# Side-chain variation in a minibinder against PadR

The starting design was a helical minibinder of 90 residues, modelled against the negative transcription regulator PadR from the Terrabacteria group.

Target sequence: MAVTTLGYALLSLLAVKSYTGYDLGRLMRSPISVFWEARYSQIYPELSRLESQGLVTYQAVTQHDFPDKKIYTITDDGRALLRIWATEPVDPPVIRDELVIKAYSLWMVDPEPAQELFRYHEQYHLAKLQQYEEVQRDLEASPEALNDPTSPTFAQYIILQRDLGFEREYAVWCHWVVERLEQTMRFSSPPIN

Starting binder sequence: GELFEALLYAFKYGQPEDVRKMYILAVAKYGNGEDEEDREKVNKIRDLMLEYGDKFDELEDPEDEEEFYDLVFKINKEFREKIKKVVGEN

Modelled complex:
């Protein structure tokens, strides 16, 4: 039985500490703090599968007025499998970006609406970049994040560098498109009306 | 049958993963079985289980863990009643 990518994402979280289903759902719904997004309807079946495979276990905890909640913990088998998987090669992702599709058709439209579209997206990615830069400052206050490759916060710092790079370069690209369109507009014939 | 009752029990006393576990077992036993009535019940339950999953995906972020488990309890209670109607408690 092959473990899914969602399964490995859950194992990766549980390798850091034990979590309830509530905790895992919350962690996997935050676009800033999660490396793999998932909904509760995907998470619950996967936890059941991982438990049936002996890769996680749980401790039932009594609740007042509600059924027992489950606190999930990765097993030794789960850790061993994760260690092997973590260094296996993976195919590059297939990236689908609607803005790139729109860019392909810009020759068919007036340049001013095209500039406005790309200015909007530039600002969007600059705002995301600012959010990630705040996280970066917090992590850089931690020696473990910067210098200890055996620390989970070091892994967070590595992933953040990818996100910072992506948002920065996307904003740069959007800006370049705006500037490029501005240059070509200056060389165009006067509008014909 | 027996696994339909286990499913109802899971709705009353379990967490969503317990409910889904019993549902999978009921589908495995009755979904391809000889009893047409049981197969029809499984088909109707499948639609309800899709709706059940959607209820959790429609949740706004709960304020805290207690609120989350309260919402789970309420959803389970609602769907236990829906499933009881399908299985025809005799």
């Amino acid at each position: 039985m092959a473990v899914t990518t969602l399964g490995y994402a859950l194992l990766s979280l549980l390798a850091v500490k034990s979590y309830t289903g509530y905790d895992l759902g919350r962690l996997m719904r935050s676009p800033i703090s999660v490396f793999w997004e998932a909904r509760y309807s995907q998470i619950y079946p996967e936890l059941s599968r991982l438990e049936s495979q002996g890769l996680v276990t749980y401790q039932a905890v009594t609740q007042h007025d509600f059924p027992d909640k489950k606190i999930y913990t990765i097993t030794d088998d789960g850790r061993a499998l994760l260690r092997i998987w973590a260094t296996e090669p993976v195919d590059p992702p297939v990236i689908r970006d609607e803005l790139v599709i729109k860019a392909y058709s810009l020759w068919m439209v007036d340049p001013e609406p095209a500039q406005e579209l790309f200015r909007y997206h530039e600002q969007y990615h600059l705002a995301k970049l600012q959010q990630y830069e705040e996280v970066q400052r917090d992590l850089e206050a931690s020696p473990e994040a910067l210098n200890d490759p055996t620390s989970p916060t070091f892994a967070q710092y590595i992933i953040l560098q990818r996100d910072l790079g992506f948002e920065r370069e996307y904003a740069v690209w959007c800006h370049w498109v705006v500037e490029r369109l501005e240059q070509t507009m200056r060389f165009s014939s006067p509008p014909i009306n | 049958g027996e696994l339909f009752e286990a499913l109802l029990y899971a709705f009353k006393y379990g967490q969503p993963e317990d409910v889904r576990k019993m549902y999978i077992l009921a589908v495995a036993k009755y979904g391809n079985g000889e009893d047409e009535e049981d197969r029809e019940k499984v088909n109707k339950i499948r639609d309800l289980m899709l709706e059940y999953g959607d209820k959790f995906d429609e949740l706004e972020d709960p304020e805290d863990e207690e609120e989350f488990y309260d919402l789970v309890f309420k959803i389970n209670k609602e769907f236990r009643e829906k499933i009881k109607k399908v299985v025809g408690e005799n």

Helix 2 of the binder lay against target Y44 and P45, with salt bridges to target E51 and K70. From helix 3, D57 hydrogen-bonded to target S41, while helix 4 covered target Y22, Y40 and the loop bearing F66 and P67. All structures and binding effects described here came from computation rather than experiment. Each variant was built on, and compared with, the best design so far, termed the incumbent.

## D61E and F73W

The predicted verdict on D61E with F73W was an impaired binder. Originally, binder loop residue D61 formed a salt bridge with target R29, and F73 in helix 4 rested against target F66 and P67. Both replacements were larger, but the variant could not be placed reliably, and this comparison singled out neither. The starting design remained the incumbent.

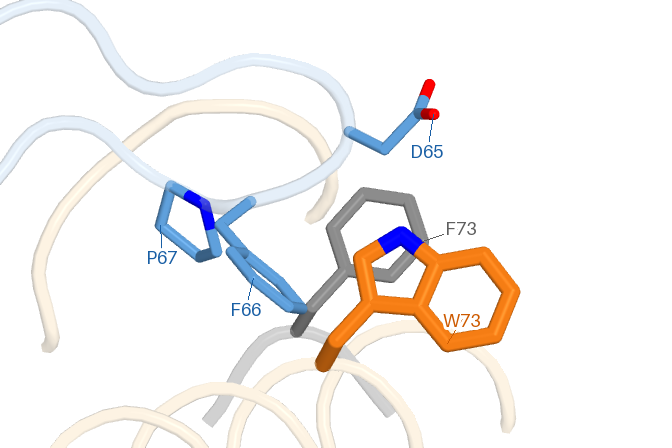
Binder mutation F73W beside target D65, F66 and P67, with the old side chain in gray, the new one in orange and target residues in blue. Only one of the repeated predictions is pictured each time, with dashes for its possible hydrogen bonds; the discussion ignores those that don't recur across predictions.

## D18A and Y69I

With D18A and Y69I, the binder was expected to grip PadR more loosely than the incumbent. D18 in helix 2 had paired with target K70, and Y69 in helix 4 had lain against target Q63, F66 and K69. Losing either the charge or the ring could have been responsible, although no dependable pose showed which. Neither mutation was kept.

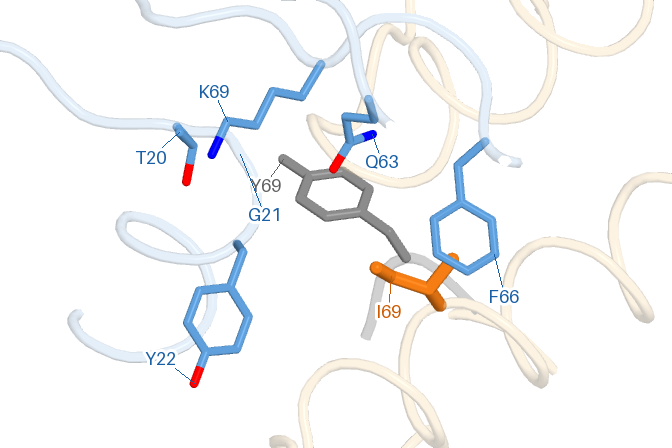
Y69I, with the variant overlaid on the earlier pose, near target Y22, Q63, F66 and K69.

## G53E

The computed binding call for G53E was no change. G53 in helix 3 only grazed target S41, which suggested room for a side chain at the margin of the interface. The glutamate's placement was uncertain, and glycine was retained.

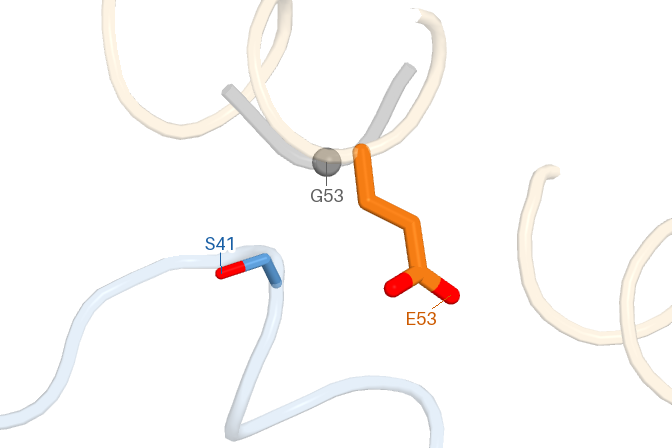
G53E beside target S41.

## K12I

The K12I variant was predicted to be a poorer binder and was set aside. K12 in helix 1 had made only glancing contact with target P67. Isoleucine replaced a flexible, charged side chain with a branched hydrocarbon, but no reliable pose emerged, and the contacts did not explain the loss.

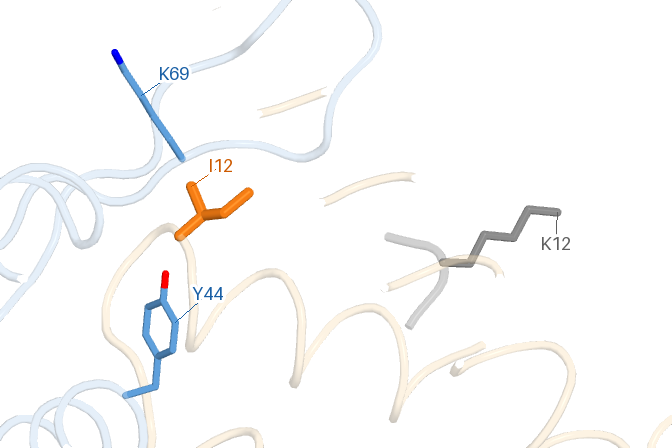
K12I, with the variant overlaid on the earlier pose, alongside target Y44 and K69.

## D70L

Once D70L was made, the modelled grip was looser than the incumbent's. D70 in helix 4 had sat against target F66. Leucine might seem a natural partner for that ring, but added hydrophobicity was evidently insufficient. The variant, whose binding geometry remained unclear, was dropped.

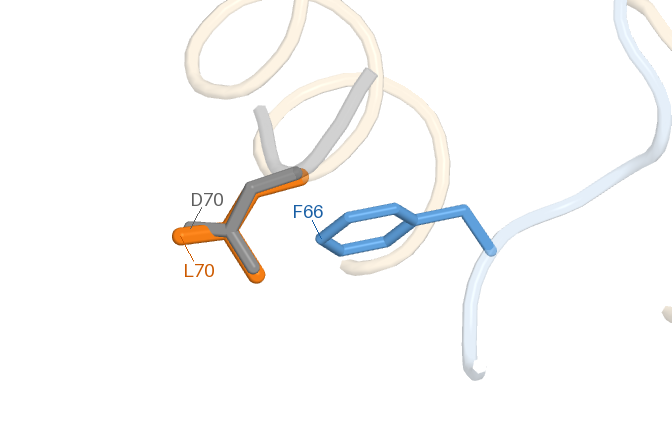
D70L beside target F66.

## Y13E

For Y13E, the prediction was a loss of binding. Y13 in helix 1 had scarcely reached target P67, so direct contact offered little explanation, and the variant had no trustworthy pose. The ring may have supported the binder's own fold. The starting design again stayed in place.

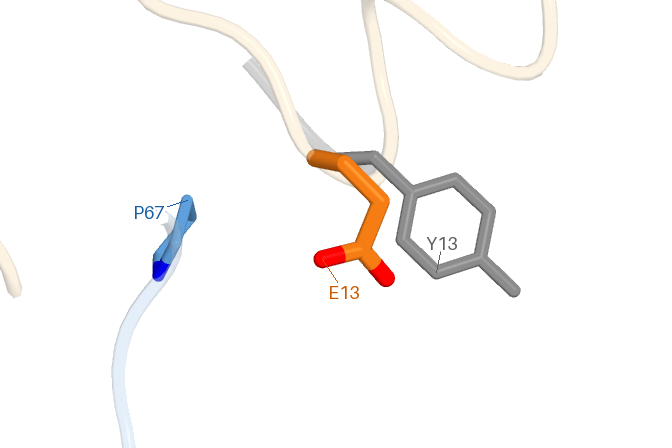
Y13E beside target P67.

## D70R

The computed verdict on D70R was an improved binder, and it became the incumbent. Like aspartate, arginine lay against target F66, while the backbone of binder E63 gained a hydrogen bond to target Y22. Since leucine had fared worse here, the benefit plausibly came from arginine's reach or from its positive charge, which can interact favorably with an aromatic face.

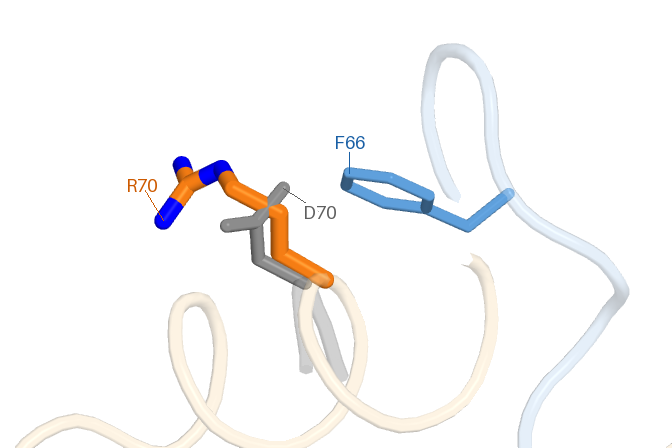
D70R beside target F66.

## R20Y

With R20Y, the binder was predicted to grip far more tightly than the incumbent. R20 in helix 2 had contacted target P45, whereas tyrosine engaged both Y44 and P45. Binder F56 also came against target Y44, although binder Q15 lost its packing against target D68. A flat ring probably suited this tyrosine and proline surface better than a flexible cation did. The mutation was carried forward with D70R.

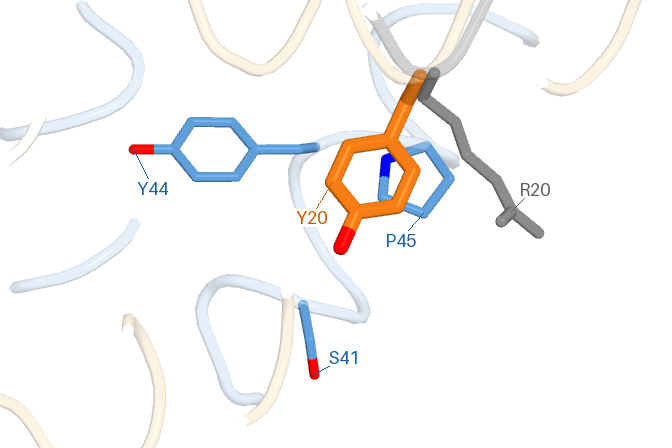
R20Y near target S41, Y44 and P45.

## F73N

The modelled call for F73N was unchanged binding, and the incumbent stood. In helix 4, asparagine preserved the contact with target F66 but gave up that with P67. Binder E66 newly met target F66, perhaps compensating for the missing ring.

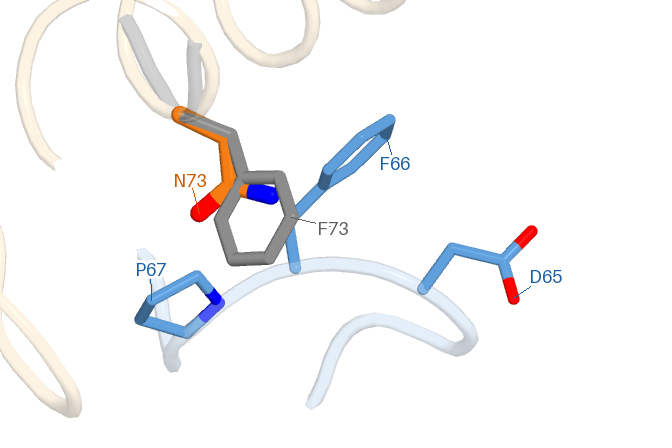
F73N near target D65, F66 and P67.

## D61E

On its own, D61E gave a binder predicted to be equivalent, and it was not adopted. In this incumbent, D61 only brushed target R26 and R29, and glutamate brushed R26 alone. Backbone hydrogen bonds from binder P62 and E63 to target Y22 disappeared without evident cost. This tolerance cast suspicion on F73W in the first variant, although the background had since changed.

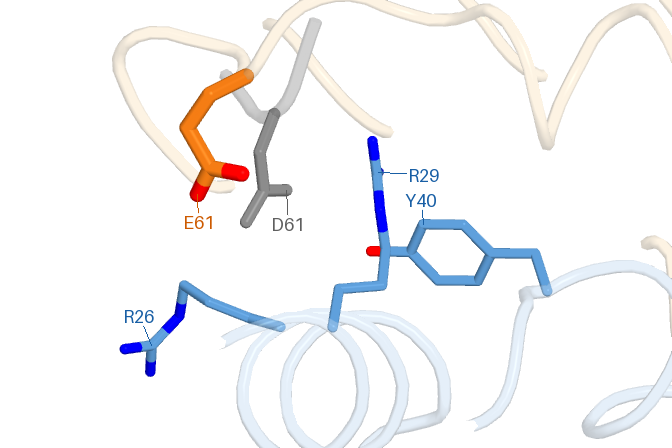
D61E near target R26, R29 and Y40.

## I24E and F56L

Together, I24E and F56L were expected to tighten the grip, and both entered the incumbent. I24 in helix 2 had been at the fringe of target P45 and R49, whereas glutamate formed a salt bridge with R49. In helix 3, F56 had packed against target Y40 and Y44, which leucine hardly reached, and neighboring binder D57 gained packing against target S41. The new charge pair was a plausible source of the gain, but neither mutation was examined alone.

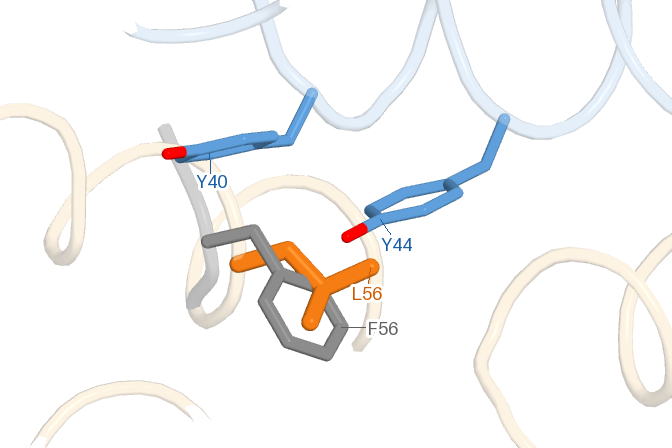
F56L beside target Y40 and Y44.

## G53N

The binding prediction for G53N was no change. Asparagine settled against target S41, which glycine had only skimmed, but the closer contact brought no advantage. As with glutamate, the position appeared permissive, and glycine stayed.

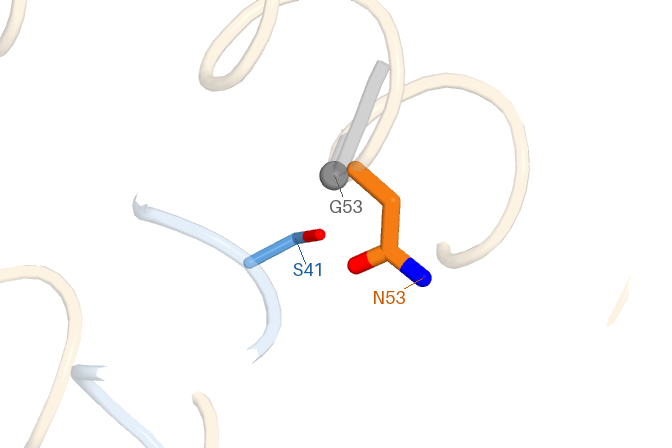
G53N beside target S41.

## E17D

The E17D variant was computed to be an equivalent binder. E17 in helix 2 had lain against target Y44, K70 and Y72, hydrogen-bonding to Y72. Aspartate kept that bond, contacted target Y44, S48 and K70, and formed a salt bridge with K70. Elsewhere, binder E65 gained a hydrogen bond to target T20, binder Y69 exchanged target F66 for Y22, and binder P62 lost its backbone bond to target R26. Either acid seemed adequate, and glutamate was retained.

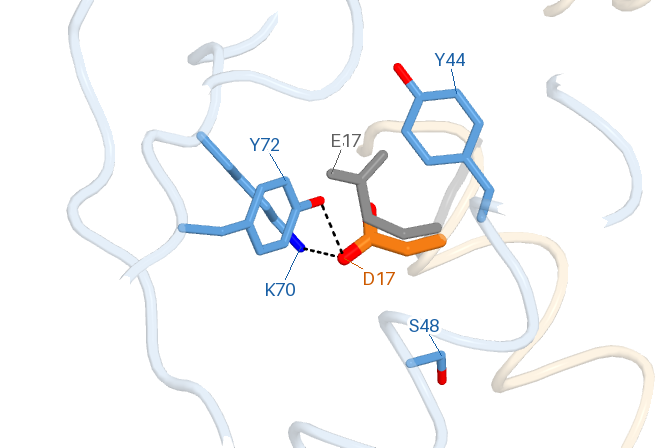
E17D among target Y44, S48, K70 and Y72.

## E17F and E60A

Once E17F and E60A were made, the predicted grip was far looser, and the pair was discarded. Phenylalanine held no stable target contact, forfeiting those of E17, including the bond to target Y72. Binder loop residue E60 had packed against target R29 and paired with target R39, whereas alanine merely grazed R29 and Y40.

The bond from binder Q15 to the target D68 backbone, the salt bridge from binder D61 to target R29 and the packing of binder F73 on target F66 also vanished. New contacts from binder E65 and E66 to target T20 and F66, respectively, did not make up the difference. Removing the acids probably disrupted a wider polar network, but their shares could not be separated.

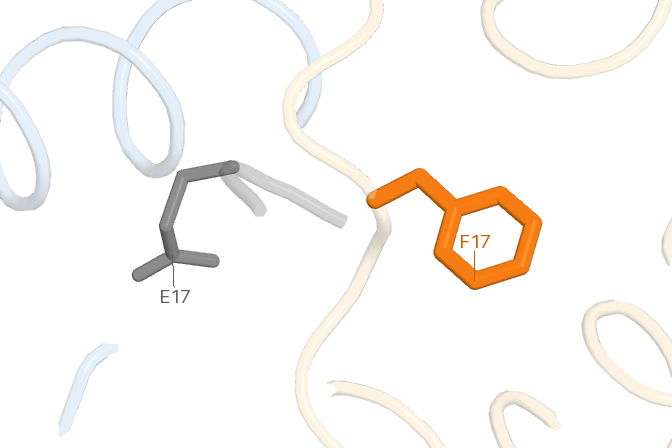
E17F, with the old binder overlaid on the new pose and no target residue near enough to be drawn.

## D57H

The computed call for D57H was a loss, leaving the incumbent in place. D57 in helix 3 had packed against target R39 and S41 and hydrogen-bonded to the backbone of Y40 and S41, as well as to the S41 side chain. Histidine retained only the R39 contact, suggesting that a compact carboxylate fitted these donors better than a ring.

The salt bridge from binder K21 to target E51 and the backbone bond from binder P62 to target R26 were also lost. Gains by binder Y20, D54 and L56, at target S41, R39 and Y44 respectively, apparently did not compensate.

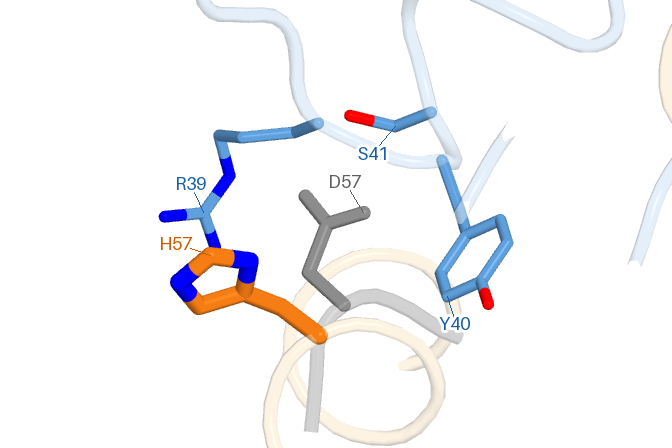
D57H beside target R39, Y40 and S41.

## Y20F

The predicted verdict on Y20F was an equivalent binder. Phenylalanine covered target Y44 and P45 as tyrosine had, implying that the ring mattered more than the hydroxyl. Tyrosine was kept.

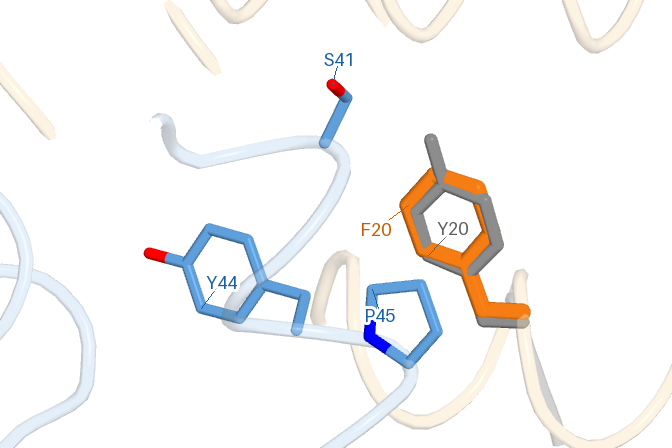
Y20F near target S41, Y44 and P45.

## The final design and the preferences of PadR

The best design carried R20Y, I24E, F56L and D70R, and was predicted to bind far better than the start, through a confidently modelled interface.

Final binder sequence: GELFEALLYAFKYGQPEDVYKMYELAVAKYGNGEDEEDREKVNKIRDLMLEYGDKLDELEDPEDEEEFYRLVFKINKEFREKIKKVVGEN

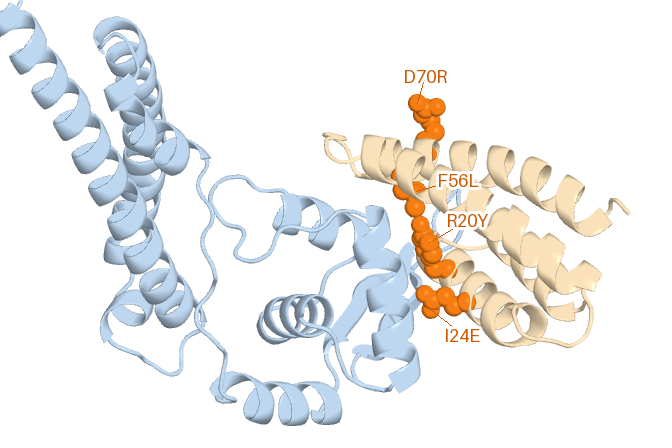
The whole final complex, with the target in pale blue, the binder in pale orange and side chains that differ from the start as orange spheres.

The predictions favored an aromatic ring at binder position 20 over target Y44 and P45, and arginine at position 70 against target F66. They also favored acids at specific polar sites: aspartate at 57 for target Y40 and S41, and either acid at 17 for target K70 and Y72. Glutamate at 24, facing target R49, was supported only in combination with leucine at 56. Around these positions, binder D18, K21 and E60 supplied complementary charges, and F68 and Y69 supplied aromatic packing, although none was varied alone.

Binder positions 53, 61 and 73 tolerated the single polar substitutions tried. The predictions argued against leucine at 70, histidine at 57, and K12I or Y13E despite their peripheral location. They likewise disfavored the pairs D61E with F73W, D18A with Y69I and, most strongly, E17F with E60A, which stripped acids from beside the target's basic residues.